# Substitutions in a minibinder against quinol monooxygenase YgiN

The target, quinol monooxygenase YgiN from Bacteroidota: MAQQTIVRIVAQATVEPSDWDAFRAMVRETKEIVAREGHERVLTHACYCDPATFQCLIVEAYANEAALLAHLQLIQPLSEKYRVNWQINRLDLLGPYSNETLAALTGNMDEGAWAHYEIQVPTE

The starting binder: SEKLIKYFYEFLPEEHREEFLKMIEEKASPSEIIAFLNKYGTKDAPFGIGKVLLLAALEEEQKQ

Here is the predicted structure of the unmutated complex.
């Protein structure tokens, strides 16, 4: 029952090459914020990067949608601080998102560039 | 949320800014405002994050 509230994000993104150093600094500060939020709310938060192509794969998991929202509130000021130009190319959303949150996260994305998988296959 | 409203105002094409402010002033539903931003928005990651935050703020205002 509690595990069926977990929401997860897998995002593939491209960072403007001239903003690469700023992006890495923003990720470092995000990790500090995540540490303060605590493992009970932020279950996974990892950013894997390829500096040769400026591509990133970001994997996140939150105890529930409210924890995701709280995280976004805490990192929102970093957008103005670092002013990184970057785009999400592919977005996979896993777990029980509200329809309104799905619409906000995906509404500017091309059809086929995102998917939502609500149901986790039971392990028995 | 005033900071988020300013962000989206400045981001929108000039011809859509007045309509956005009117929707906010007239308290259009959160879903309508998000649909408007989806129509004229971009794939920039800060834009998507901002929409989720604006949605949450508008929904909270309607509860009060």

All structures and binding outcomes here are computed predictions, with no measurements behind them.

## Asn38 to Glu, Ala45 to Tyr, Glu59 to Trp

Q: Is this design predicted to bind less well than the incumbent, the best design so far?

A: Yes, less well, so the starting binder remains the incumbent. Its Asn38 hydrogen-bonds to the backbone of target Ala103, Ala45 rests against target Trp86 and Ile88, and Glu59 lies near the like-charged target Glu100. The new design cannot be placed reliably, and no single substitution can be blamed.

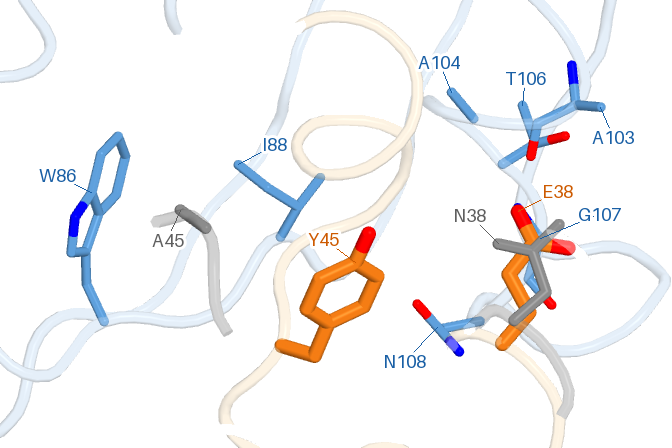
Asn38 to Glu and Ala45 to Tyr are overlaid on the incumbent's pose, old side chains gray and new ones orange, with target residues including Trp86, Ile88 and Ala103 in blue. Throughout, dashed lines are the polar contacts of just the one model drawn; the text follows the consensus of the predictions, so the two can differ.

## Asn38 to Leu

Q: Would Asn38 to Leu likely compromise the binder's hold?

A: Yes, the predicted hold weakens, and the binding position becomes uncertain. Asn38, in binder helix 3, touches target Gly107 and hydrogen-bonds to target Ala103 and, through its backbone, Asn108. Leucine is similar in size but nonpolar, suggesting that the amide matters.

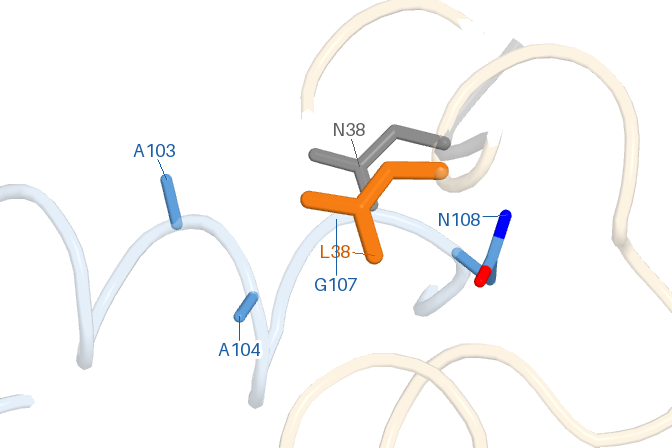
Asn38 to Leu is overlaid on the incumbent's pose beside target Ala103, Gly107 and Asn108.

## Lys3 to Arg, Lys51 to Trp, Leu53 to Ser

Q: What is the verdict on these three substitutions?

A: Detrimental to predicted binding, with no dependable placement. Binder Lys3 has no steady contact, but Lys51 hydrogen-bonds to target Asn108 and the Ala104 backbone, while Leu53 lies against target Leu72, Gln73 and Gln76. Bulky tryptophan could disrupt the bonds, and small serine the packing.

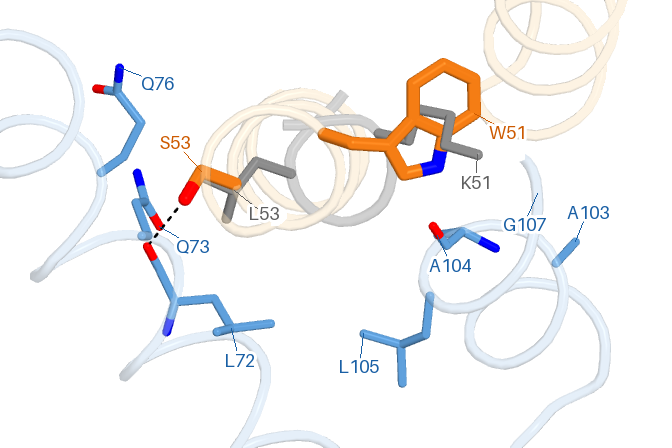
Leu53 to Ser and Lys51 to Trp appear with target Leu72, Gln73, Gln76 and Ala104.

## Leu53 to Lys, Leu55 to Pro

Q: Is Leu53 to Lys with Leu55 to Pro a gain, a loss or neutral for binding?

A: A predicted loss, and the new contacts are uncertain. Both leucines sit in binder helix 4, meeting target Leu72 and Glu100 respectively. Lysine may bring charge to a partly nonpolar surface, and proline may break the helix.

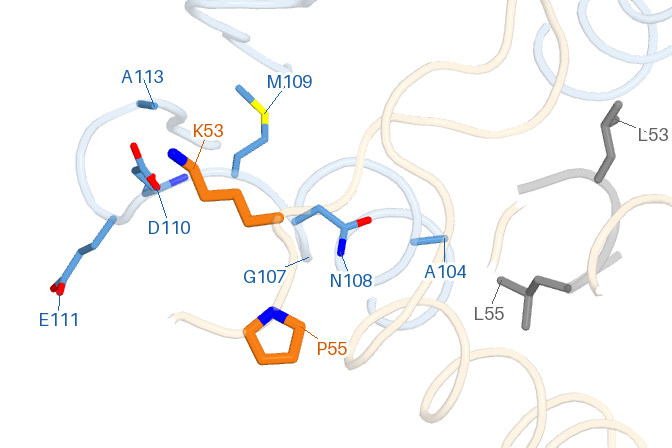
Leu53 to Lys and Leu55 to Pro are overlaid on the incumbent's pose, with target Ala104, Asn108 and Asp110 drawn.

## Ala56 to Gly

Q: Which way does affinity move with Ala56 to Gly?

A: Downward in the prediction, which finds no convincing fit. Binder Ala56 touches target Leu69. Glycine removes the methyl group and tends to loosen helices, and either effect could explain the result.

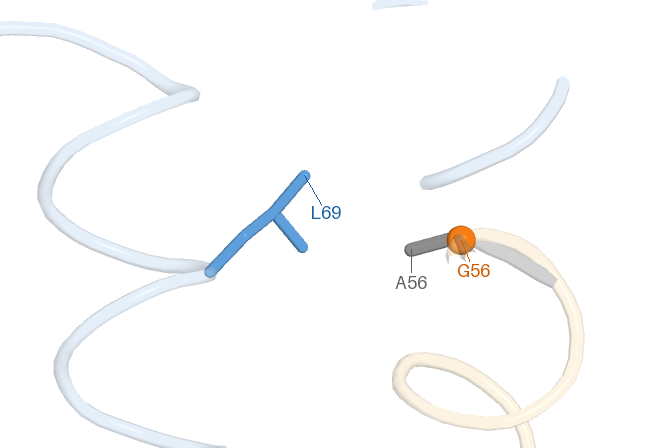
Ala56 to Gly is shown with target Leu69.

## Glu25 to Lys, Thr42 to Pro, Ala45 to Gly

Q: Does this design bind less well than the incumbent?

A: No, it is predicted to bind about as well, and it is not kept. Binder position 25 still lacks steady contact, and 42 still grazes target Asn108. Gly45 loses alanine's packing and its backbone bond to target Trp86, and binder Lys43 and Lys51 each lose a polar contact. New packing on target Ala11, Ile88 and Ala103 may compensate.

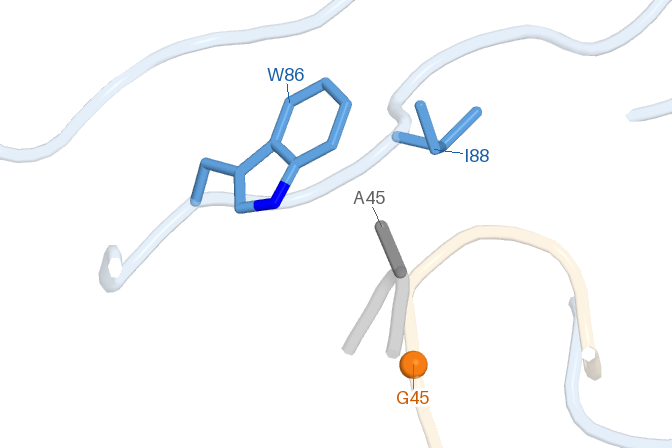
Ala45 to Gly is shown with target Trp86 and Ile88.

## Asn38 to Thr

Q: Would Asn38 to Thr likely loosen the binder's hold?

A: Yes, a looser hold is predicted, without a clear binding position. Threonine is polar but shorter and branched, so it may not reach the target Ala103 backbone as asparagine does.

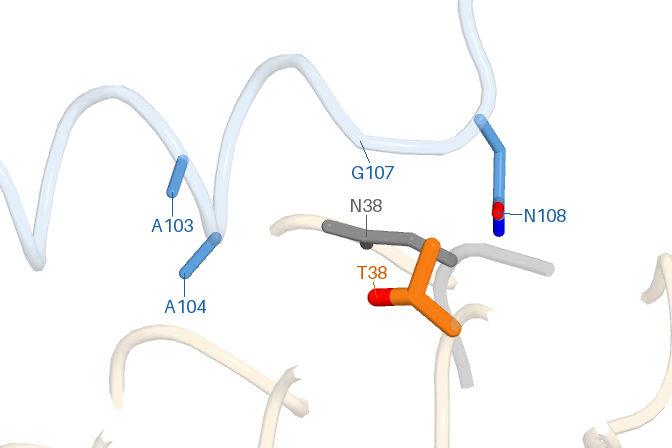
Asn38 to Thr appears with target Ala103, Gly107 and Asn108.

## Ile49 to Val, Lys51 to Asp, Leu53 to Phe

Q: What is the verdict on these helix 4 substitutions?

A: Detrimental in the prediction, which leaves the complex unsettled. Valine shortens a side chain touching target Leu72, aspartate reverses the charge beside target Ala104 and Asn108, and phenylalanine adds bulk near target Gln73. Any of them could be responsible.

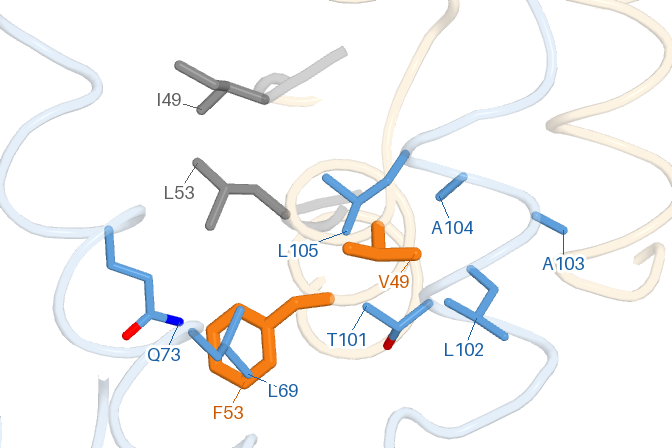
Leu53 to Phe and Ile49 to Val are overlaid on the incumbent's pose, with target Leu69, Gln73 and Leu105 drawn.

## Asn38 to Gln, Lys51 to Ile

Q: Is Asn38 to Gln with Lys51 to Ile a gain, a loss or neutral?

A: A loss of predicted binding, with no trustworthy placement. The original residues hydrogen-bond to the backbone of target Ala103 and Ala104, near a helix end. Glutamine may overreach, and isoleucine's side chain cannot form such bonds.

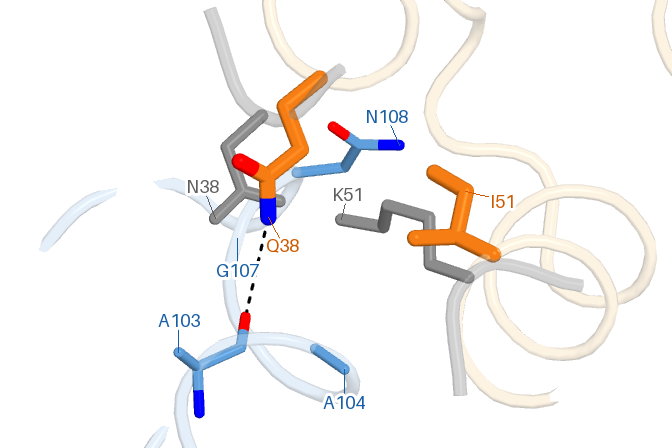
Asn38 to Gln and Lys51 to Ile appear with target Ala103, Ala104 and Asn108.

## Lys3 to Tyr, Lys43 to Gln

Q: Which way does affinity move with Lys3 to Tyr and Lys43 to Gln?

A: Predicted affinity stays roughly put, and the incumbent stands. Binder Tyr3 gains contact with target Gln76 and Glu80. Loop residue 43 trades its salt bridge with target Asp110 for backbone hydrogen bonds at target Ile88 and Asp110 and packing against Met109. The gains and losses apparently cancel.

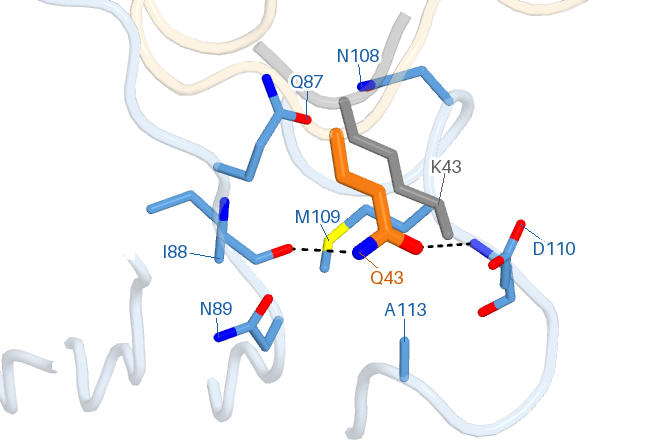
Lys43 to Gln is shown with target Ile88, Met109 and Asp110.

## Asp44 to Val, Lys51 to Ser

Q: Does the design with Asp44 to Val and Lys51 to Ser bind less well than the incumbent?

A: Yes, it is predicted to, and its position is uncertain. Binder Asp44 only brushes target Trp86 and Gln87. The likelier cause, though not isolated, is that serine lacks the reach of Lys51 toward target Ala104 and Asn108.

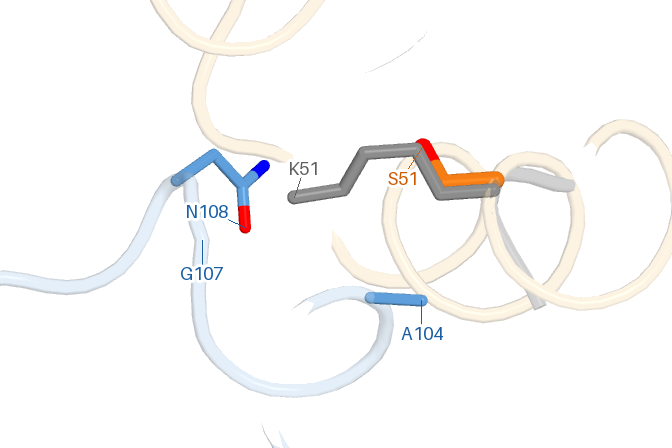
Lys51 to Ser appears with target Ala104, Gly107 and Asn108.

## Pro46 to Tyr, Gly48 to Thr

Q: Would Pro46 to Tyr with Gly48 to Thr likely compromise the hold?

A: Unlikely; the predicted hold tightens greatly, and this design becomes the incumbent. Where binder Pro46 rests only on target Ser79, tyrosine also reaches target Met26, Arg83, Val84 and Trp86, and hydrogen-bonds to the Val84 backbone. Binder Gly48 merely grazes target Ala104, whereas threonine settles against target Ile88 and Leu105. Both plausibly fill unused space beside helix 4, and their shares cannot be separated.

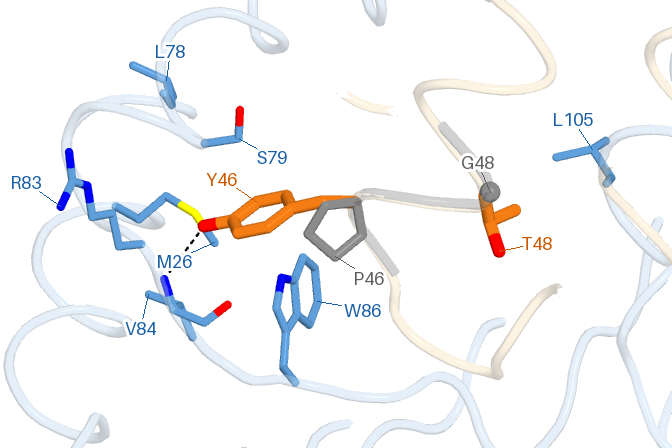
Pro46 to Tyr and Gly48 to Thr appear with target Met26, Ser79, Val84, Trp86 and Leu105.

## Thr48 to Tyr, Leu53 to Gln

Q: What is the verdict on Thr48 to Tyr with Leu53 to Gln?

A: Strongly detrimental to predicted binding, and no reliable complex emerges. Tyrosine may be too large for threonine's place by target Ile88 and Leu105, while glutamine offers target Leu72 a more polar partner.

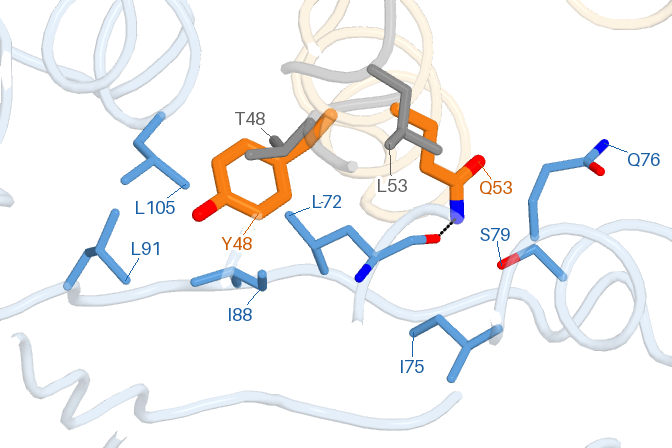
Thr48 to Tyr and Leu53 to Gln appear with target Leu72, Gln76, Ile88 and Leu105.

## Gly50 to His

Q: Is Gly50 to His a gain, a loss or neutral for binding?

A: A predicted gain, and it is carried forward. Binder Gly50 has no steady partner, whereas histidine lies against target Gln76 and hydrogen-bonds to it. That seems to outweigh Thr48 losing contact with target Ile88. Replacing glycine may also steady helix 4.

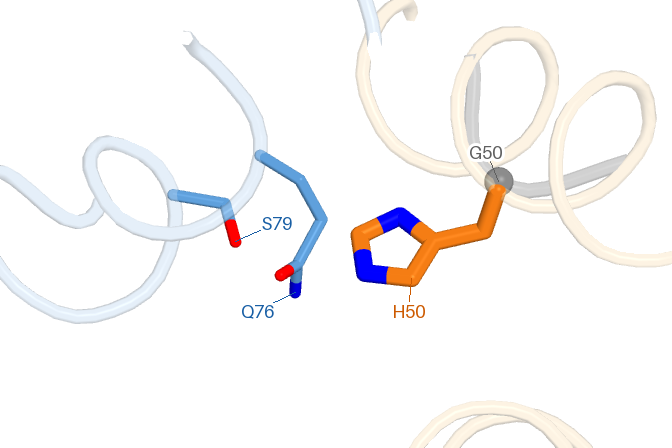
Gly50 to His is shown with target Gln76 and Ser79.

## Asn38 to Gln, Gly41 to Asn, Asp44 to His

Q: Which way does affinity move with these substitutions?

A: Downward, as computed. Binder Gln38 keeps contact with target Gly107 and Asn108 but loses the hydrogen bond to Ala103. In the binder's loop, position 41 still skims target Asn108, and His44 now rests on target Asn85. The missing bond is a plausible cause, consistent with the other Asn38 replacements.

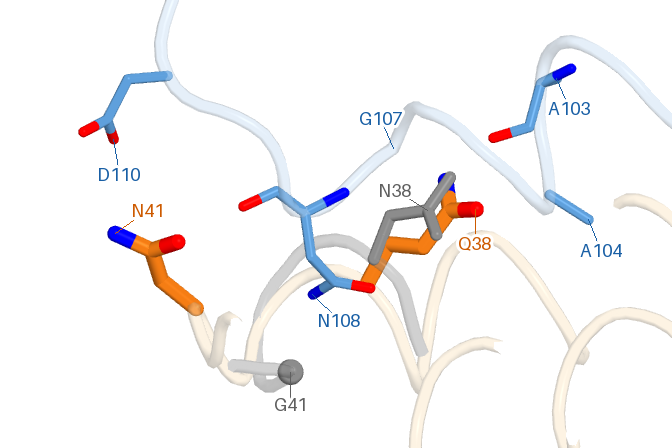
Asn38 to Gln and Gly41 to Asn appear with target Ala103, Gly107 and Asn108.

## Thr42 to Pro, Ala45 to Pro, His50 to Tyr

Q: Does this design bind less well than the incumbent?

A: Yes, far less well in the prediction. Binder Pro45 has no backbone NH, which may explain why alanine's hydrogen bond to target Trp86 disappears. Pro42 still grazes target Asn108, but neighboring Lys43 loses its links to target Ile88 and Asp110. Binder Tyr50 bonds to target Glu80 as well as Gln76, apparently too little to compensate.

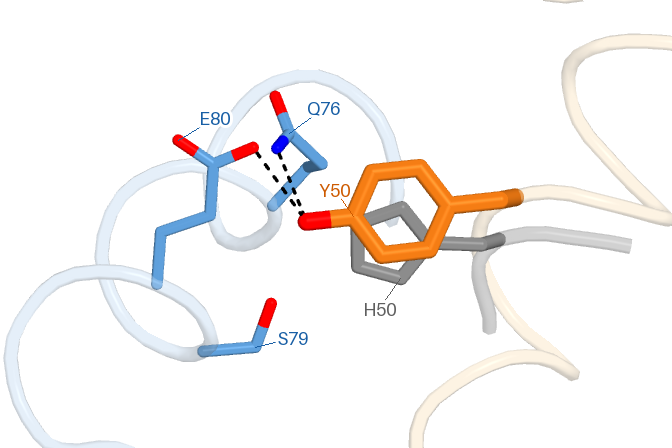
His50 to Tyr is shown with target Gln76, Ser79 and Glu80.

## Ala28 to Ser, Ala45 to Gly, Leu55 to Tyr

Q: Would these substitutions likely compromise the hold?

A: Yes, the predicted hold weakens severely. Binder position 28 has no steady contact either way. Gly45 keeps the backbone bond to target Trp86 but loses packing against it and Ile88. Binder Tyr55 reaches target Ala104 while binder Ile34 loses it, hinting at crowding. Since Gly45 appears in an earlier neutral design, its cost probably depends on the surrounding residues.

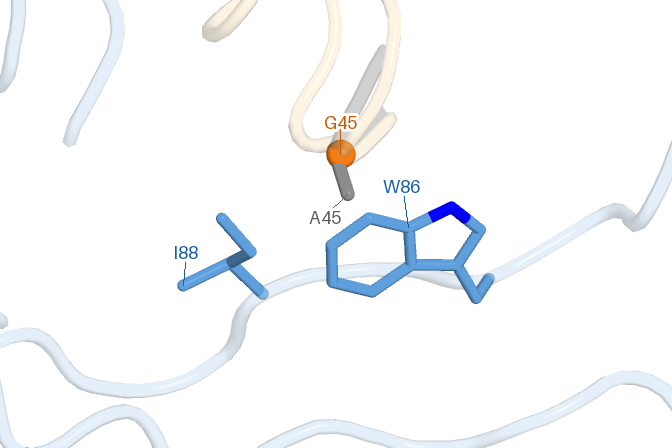
Ala45 to Gly appears beside target Trp86 and Ile88.

## Ile33 to Val, Tyr46 to Asp, Ile49 to Arg

Q: What is the verdict on these three substitutions?

A: Beneficial to predicted binding, and all three enter the incumbent. Binder position 33 still has no steady contact. Asp46 gives up tyrosine's broad packing for a hydrogen bond to target Ser79. Arg49 keeps isoleucine's contact with target Leu72 and adds Ile75 and Trp86, presumably thanks to its length. Binder Thr48 regains target Ile88, while His50 loses its hydrogen bond to target Gln76. These mixed changes do not clearly explain the gain.

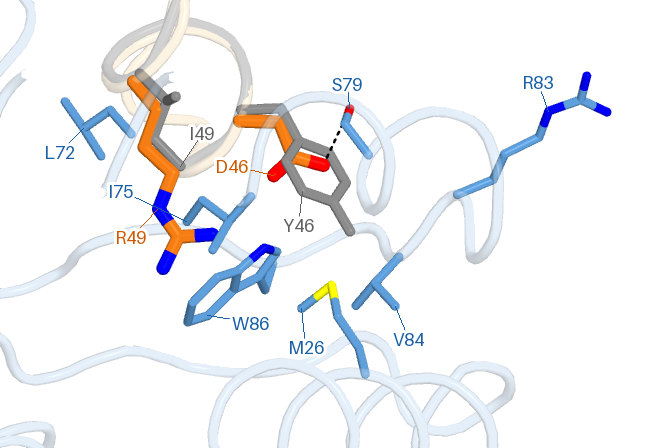
Tyr46 to Asp and Ile49 to Arg appear with target Leu72, Ile75, Ser79 and Trp86.

## Ser31 to Thr, Glu59 to Gln

Q: Is Ser31 to Thr with Glu59 to Gln a gain, a loss or neutral?

A: Neutral for predicted binding, so neither is kept. Binder position 31 still only brushes target Glu100. Gln59 removes a like charge near Glu100, but binder Asp46 loses its bond to target Ser79. The repulsion may be minor, or its relief offset.

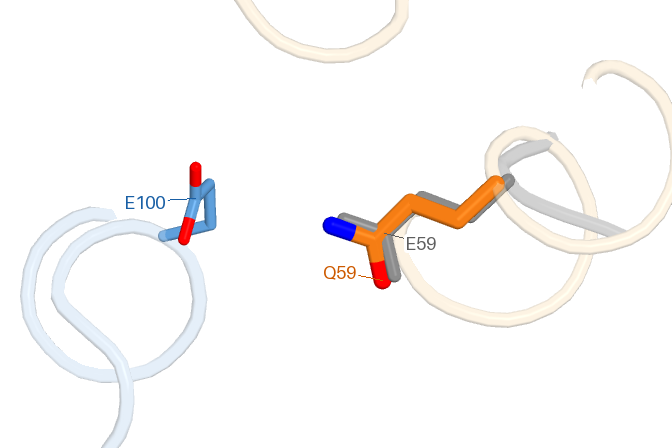
Glu59 to Gln is shown with target Glu100.

## The resulting binder and what YgiN wants

The best design overall: SEKLIKYFYEFLPEEHREEFLKMIEEKASPSEVIAFLNKYGTKDADFTRHKVLLLAALEEEQKQ

It carries Ile33 to Val, Pro46 to Asp, Gly48 to Thr, Ile49 to Arg and Gly50 to His, and is predicted to bind far better than the start.

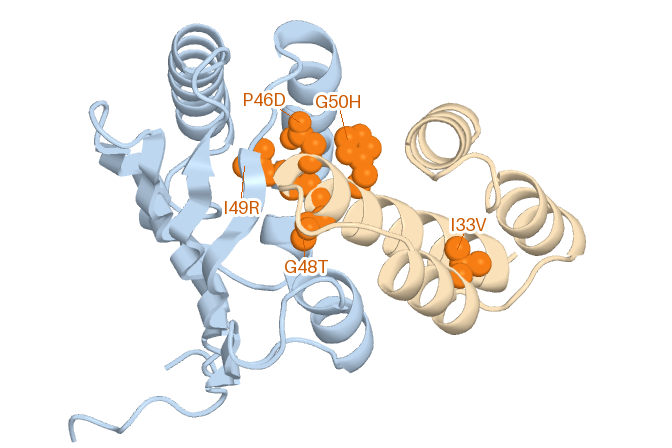
The whole complex shows the target in pale blue and the binder in pale orange, with side chains that differ from the start as orange spheres.

The predictions favor an interface carried by binder helix 4. They favor small Ala45 against target Trp86 and Ile88, modest Thr48 by target Leu105, long Arg49 along target Leu72, Ile75 and Trp86, and His50 against target Gln76. Position 46 accommodates tyrosine or, alongside Arg49, aspartate. Nonpolar Val52, Leu53 and Ala56 cover the target surface around Leu69 and Leu72. Polar Asn38, from helix 3, and Lys51 supply hydrogen bonds to target Ala103, Ala104 and Asn108.

The predictions most directly disfavor replacing binder Asn38 or putting glycine at 56. From combined substitutions only, they also argue against replacing Lys51 or Leu53, placing tyrosine at 48, or putting proline at 45 or 55.